# Shaping a minibinder for a viral histone-like protein

Our target is a viral histone-like protein from Burkholderiaceae.

Target sequence: MTKDELVALIAERTGASKARAASALEAVIDGLTTSIRRDGYAKIHRLCSFSLVKRAPRKGRNPRTGEVVPVPARRVVKIKPLQALRDAVER

Starting minibinder: SSKKSRRERILEAAEEAMELGREYLEEVEENGGEVEELSREALEKFAAALVLLVFAEEEEEEEE

Computed backbone of the complex, before any changes:
């Protein structure tokens, strides 16, 4: 699902214009991205948390050639959905 | 009428967006993809859920 499809979903379900939905979505994405890059963490109250986790460097194997190739250290984002969203839906 | 409230429909959409983001991350892992690049697309889905929750809270201010 693309960003434009997400904007359309938001507009359809909320009754907001696509322009308003797009502006809100972009603002949230930018805020979360900045927080994760800067702090390694972001938490949305009652929704989910984002954690930046480092994976250690290691050696991998090219399955096509059998060559050993280095896999560099990299950072990945882990997302943990919080139980509070389910409780809010049921209320 | 027996229709769900607008707030309930928005909250259901937020839950759907959360599921889409979770499924996206699982597909990336199963296909051996790089999670770091694809985390932006999962982030977009979770951000959509947040936007929907904000609108749902605004609907609570509706008088009835």
């Amino acid at each position: 699902m693309t960003k434009d499809e997400l904007v359309a979903l938001i507009a359809e379900r909320t009754g907001a214009s696509k322009a308003r939905a797009a502006s809100a979505l972009e603002a949230v994405i930018d805020g979360l991205t900045t927080s994760i890059r800067r702090d390694g963490y972001a938490k949305i109250h009652r929704l989910c948390s984002f954690s930046l986790v480092k994976r250690a460097p290691r050696k991998g194997r090219n399955p096509r050639t059998g060559e050993v190739v280095p896999v560099p250290a990299r950072r990945v984002v882990k997302i943990k959905p919080l139980q509070a969203l389910r409780d809010a839906v049921e209320r | 009428s027996s229709k769900k409230s607008r707030r309930e429909r928005i909250l259901e959409a937020a839950e759907e967006a959360m599921e889409l983001g979770r499924e996206y991350l699982e597909e990336v892992e199963e296909n051996g993809g790089e999670v770091e690049e694809l985390s932006r697309e999962a982030l977009e889905k979770f951000a959509a859920a947040l936007v929907l929750l904000v609108f749902a809270e605004e609907e609570e201010e509706e008088e009835e």

Every structure and outcome we discuss is a computed prediction about the interface, not a measurement.

## 1. I10L

The I10L mutant, modelled with the target, is seemingly a weaker binder than the parent, meaning our best design so far. In the binder's first helix, I10 rests against target T14. With leucine, no reliable complex emerges. Both side chains are hydrophobic, so the branching may matter. We keep isoleucine.

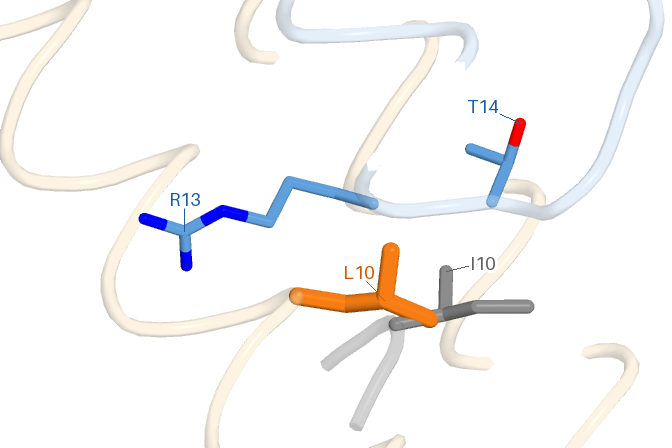
I10L beside target R13 and T14, with the old side chain gray, the new one orange and target residues blue. Each close-up shows one of several predicted models, with close polar atoms joined by dashes; only those that persist from model to model count as bonds in the text.

## 2. K45L

Basically, K45L pushes predicted binding downward. In the binder's second helix, K45 only grazes target M1 and L6, yet the mutant cannot be placed with confidence. Such light contacts don't explain the loss. Lysine stays.

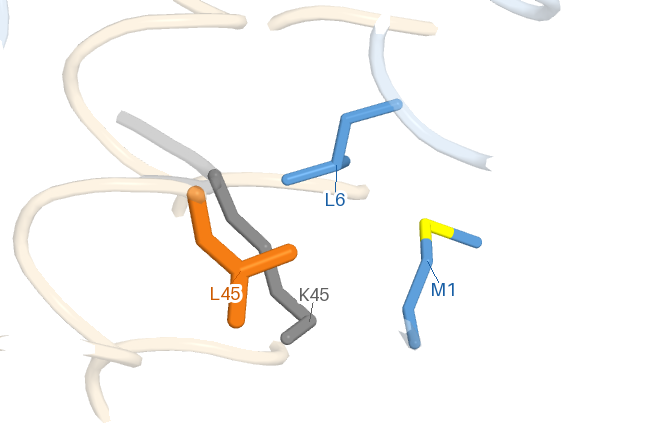
K45L with target M1 and L6.

## 3. A47R

Per the model, A47R probably impairs recognition of the target. The parent's alanine, in the second helix, nestles against target V28 and I29, while the mutant finds no convincing fit. A long, charged side chain presumably suits neither the space nor its oily surroundings, so we keep alanine.

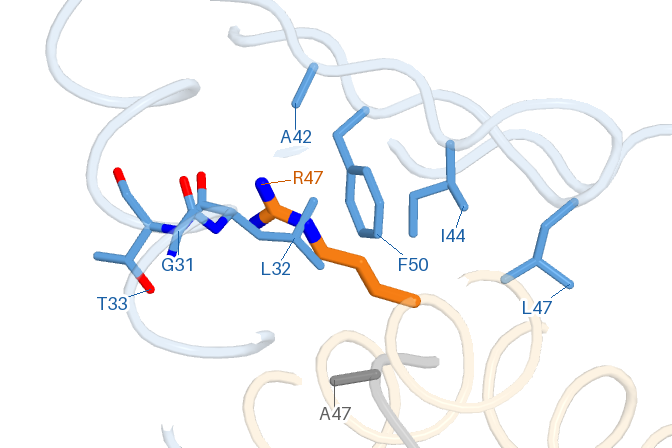
A47R laid onto the parent's pose, among target residues including L32, I44, L47 and F50.

## 4. L52Q

In the modelled complex, L52Q seems to make a weaker binder. Binder L52, on the second helix, leans on target I10, and with glutamine the whole placement becomes uncertain. A polar amide is likely a poor partner for that isoleucine. The parent stands.

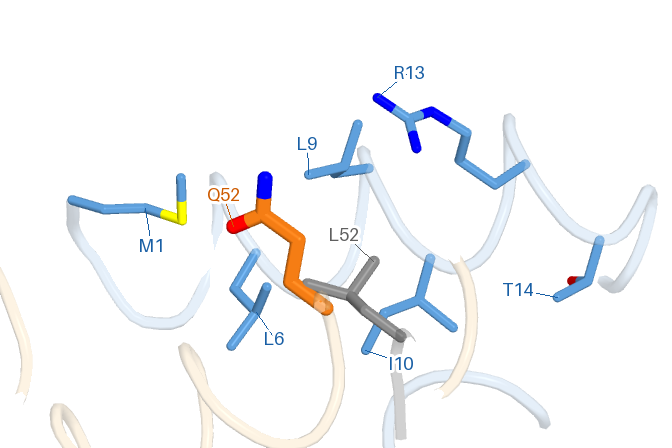
L52Q near target L6, L9, I10 and T14.

## 5. E15M

In effect, E15M moves predicted binding nowhere. The first-helix glutamate skims target L85, R86 and V89, whereas methionine settles against L85 and V89. Next door, however, binder E16 loses its salt bridge to target R13. Gain and loss may cancel, and we leave the substitution behind.

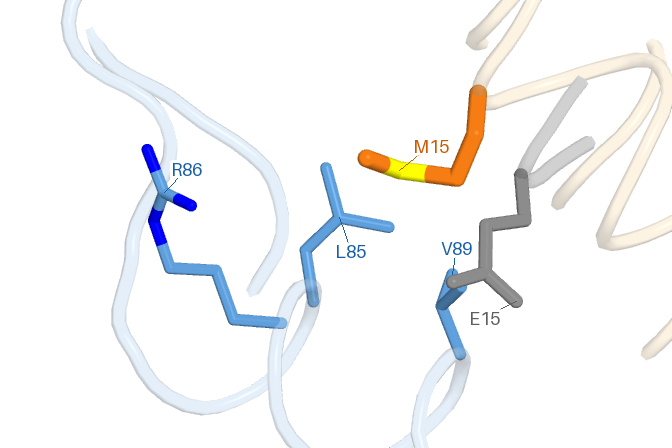
E15M facing target L85, R86 and V89.

## 6. S39R

According to the model, S39R probably harms recognition. This serine sits in the loop between the binder's helices, against target V77. Arginine yields no trustworthy arrangement, perhaps because its bulk and charge disturb the loop's close approach. We retain serine.

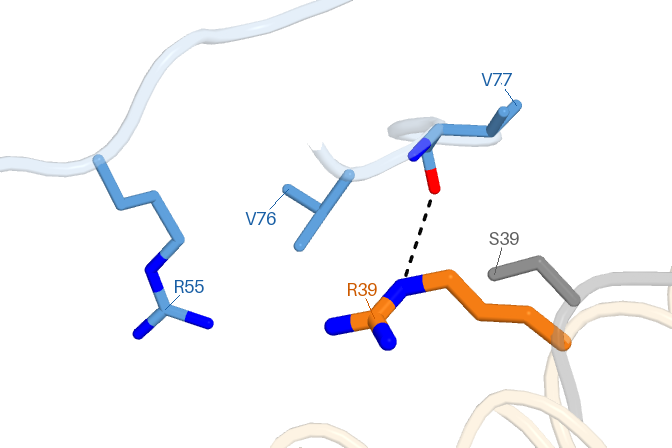
S39R alongside target R55, V76 and V77.

## 7. F46M

Modelled with the target, the F46M mutant appears to be a far stronger binder. From the second helix, phenylalanine meets target C48, F50 and I79. Methionine keeps F50 but trades the others for I44 and L47.

The effects spread. Binder L25 picks up target L47, C48 and P81, while binder M18, V35 and S39 let go of target L85, V76 and V77, respectively. A flexible hydrophobic chain may fit this patch better than a rigid ring, letting the first helix settle too. This mutant becomes the parent.

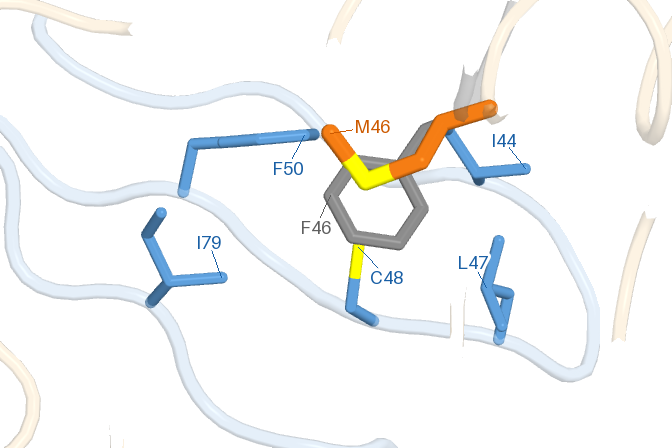
F46M amid target I44, L47, C48, F50 and I79.

## 8. G21I, L38P, A49Y and L50V

Together, G21I, L38P, A49Y and L50V push predicted binding upward. Neither G21 nor A49 has a lasting target contact in the parent. Now binder I21 reaches target L47 from the first helix, while Y49, on the second, lies against target I44 and L47 and hydrogen-bonds to the backbone of H45. In the loop, P38 keeps target F50 and exchanges I79 for V77. Binder V50 preserves leucine's contacts with target V28 and I44.

Elsewhere, binder L25 and M46 give up target L47. Covering that hydrophobic area with the larger side chains plausibly helps, but we cannot credit any single substitution. All four go forward.

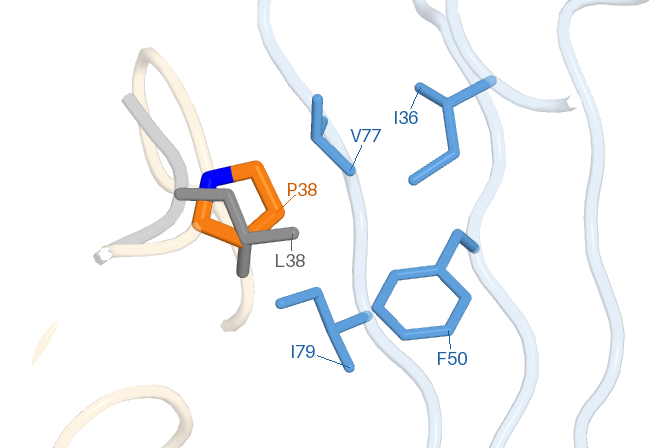
L38P with target I36, F50, V77 and I79.

## 9. E12L, A13H, E29R and F55Y

Per the model, combining E12L, A13H, E29R and F55Y probably impairs recognition severely. In the first helix, E12 brushes target R13, and E29 brushes target I79, P81 and R86. Their replacements make no consistent contact. Binder H13 adds a hydrogen bond to target R13 but loses L9, and Y55, in the second helix, keeps target T14 and A16 while hydrogen-bonding to R20.

Meanwhile, binder R6, R9 and I10 lose contacts at target R13 and T14. That loosening, or removing negative charge near target arginines, may outweigh the new bonds. The causes remain entangled, and none of these substitutions is kept.

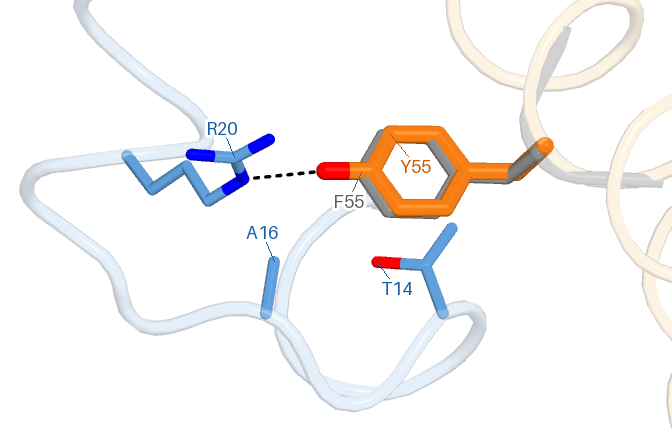
F55Y beside target T14, A16 and R20.

## 10. L25Y, E36I, E44D and Y49R

The mutant carrying L25Y, E36I, E44D and Y49R is, as modelled, seemingly a much weaker binder. In the parent, L25 touches target I79 and P81, loop residue E36 skims target R75 to V77, E44 meets target K3 and I29, and Y49 engages target I44, H45 and L47.

The mutant gives us no dependable structure. Arginine on a hydrophobic patch is one suspect and aspartate's shorter reach another, but neither is tested alone. We stay with the parent.

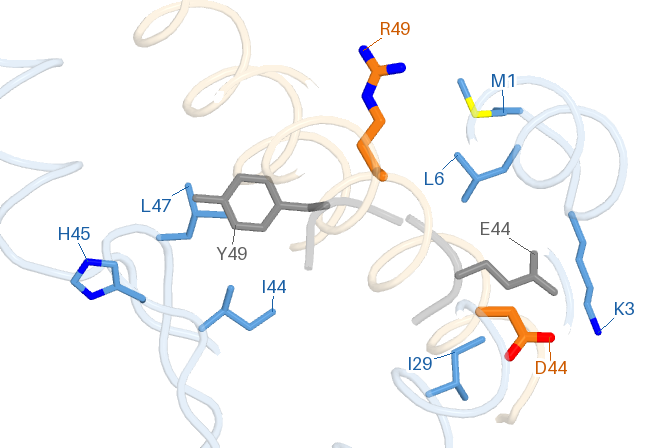
E44D and Y49R near target K3, I29, I44, H45 and L47.

## 11. E16I

Basically, E16I leaves predicted binding where it is. The first-helix glutamate forms a salt bridge with target R13, while isoleucine only grazes target M1, L9 and R13. Binder E12 takes over the bridge, which may compensate. The parent is unchanged.

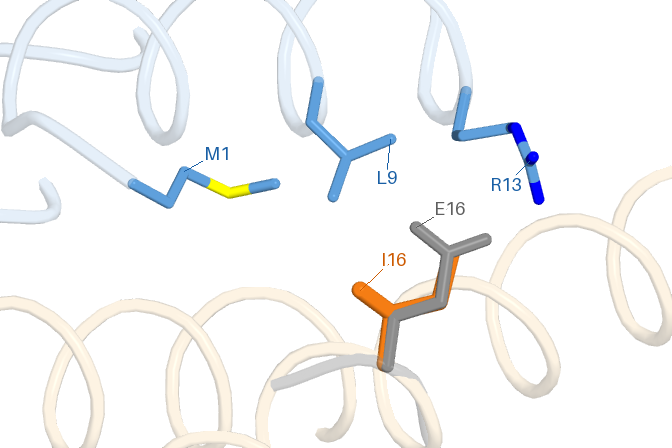
E16I with target M1, L9 and R13.

## 12. L43I

By the model's account, L43I probably leaves recognition intact. Either side chain contacts target I29 from the second helix, and isoleucine adds F50. Among other shifts, though, binder R40 loses its salt bridge to target E26 and its contact with I29. It looks like an even trade, and leucine remains.

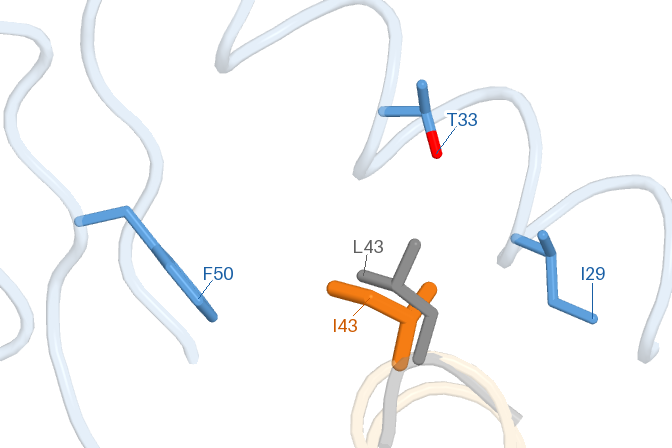
L43I next to target I29, T33 and F50.

## 13. R22W

In the modelled complex, the R22W mutant is seemingly a stronger binder. From the first helix, arginine rests on target V89, whereas tryptophan spreads across P81, L85, R86 and V89. Its broad ring likely suits this mostly hydrophobic surface, and it removes a positive charge near target R86.

Binder M18, E29 and V35 also gain contacts, although Y49 loses its hydrogen bond to target H45. We adopt this mutant as the parent.

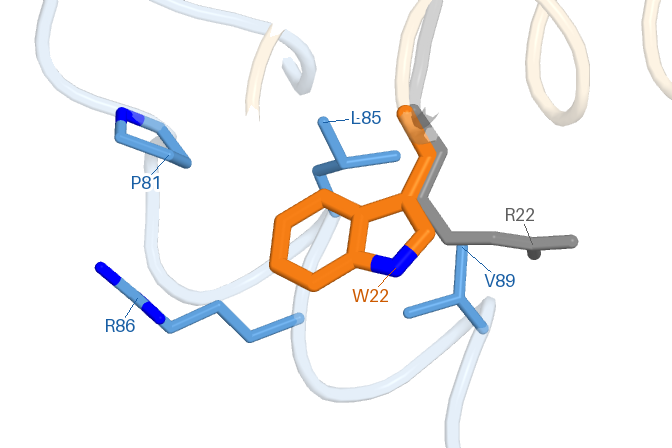
R22W against target P81, L85, R86 and V89.

## 14. M18Y

Put simply, M18Y sends predicted binding down. Methionine, a helical turn from binder W22, touches target L85 and A88. Tyrosine keeps L85 but swaps A88 for L47. Binder W22 also loses target P81, and P38 loses target I79, so the stiff ring may unsettle the surrounding fit. Methionine stays.

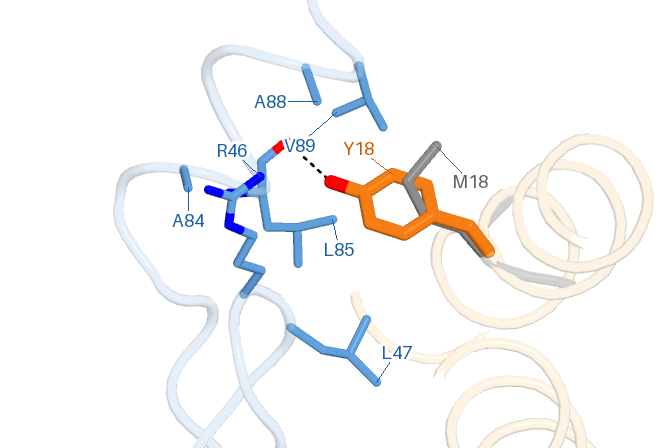
M18Y among target residues including L47, L85, A88 and V89.

## 15. L53R

Per the model, L53R probably makes little difference to recognition. This second-helix leucine has no persistent target partner in the parent. Arginine lands near target R46, positive beside positive, but perhaps solvent softens the repulsion. We don't carry it forward.

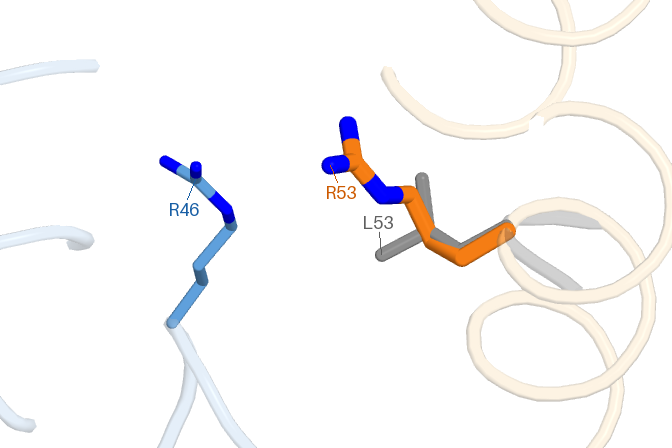
L53R near target R46.

## 16. A47I

Modelled with the target, the A47I mutant looks like a far weaker binder. Alanine fits against target L25, V28 and I29, while isoleucine exchanges I29 for L32. Over on the first helix, binder R6 and R9 lose their hydrogen bonds to target T14 and R13, and binder I10 slips off R13. As with arginine here, extra bulk is the likely problem, and it may displace the binder. We keep alanine.

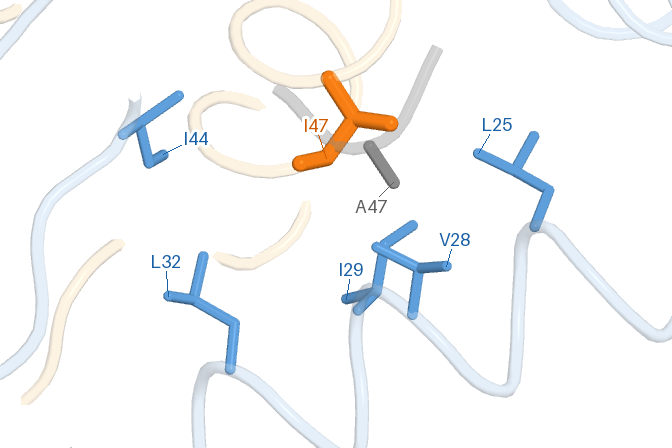
A47I with target L25, V28, I29, L32 and I44.

## What this target wants

Our best design is mutant 13, predicted to bind far better than the start. It carries G21I, R22W, L38P, F46M, A49Y and L50V.

Final sequence: SSKKSRRERILEAAEEAMELIWEYLEEVEENGGEVEEPSREALEKMAAYVVLLVFAEEEEEEEE

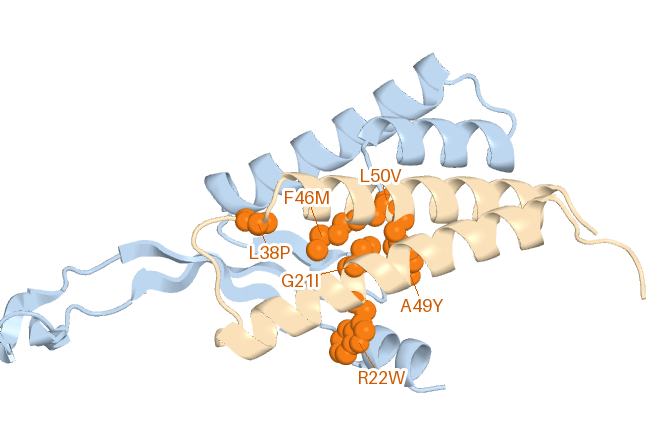
The final complex, with the target pale blue, the binder pale orange and side chains that differ from the start as orange spheres.

The predictions favor a hydrophobic face with carefully matched shapes. On the binder's second helix, that means flexible methionine at 46 against target I44, L47, C48 and F50, tiny alanine at 47 against target L25, V28 and I29, and leucine at 52 against target I10. On the first helix, they favor a broad tryptophan at 22 over the target's P81 to V89 patch, methionine at 18 beside it, and isoleucine at 10, amid the hydrogen bonds to target R13 and T14. Binder I21, P38, Y49 and V50 are supported only as a group.

The substitutions tried at binder positions 15, 16, 43 and 53 make little predicted difference. What the predictions disfavor is bulk at 47, a polar amide at 52, arginine at loop position 39, tyrosine at 18, and leucine at 10 or 45.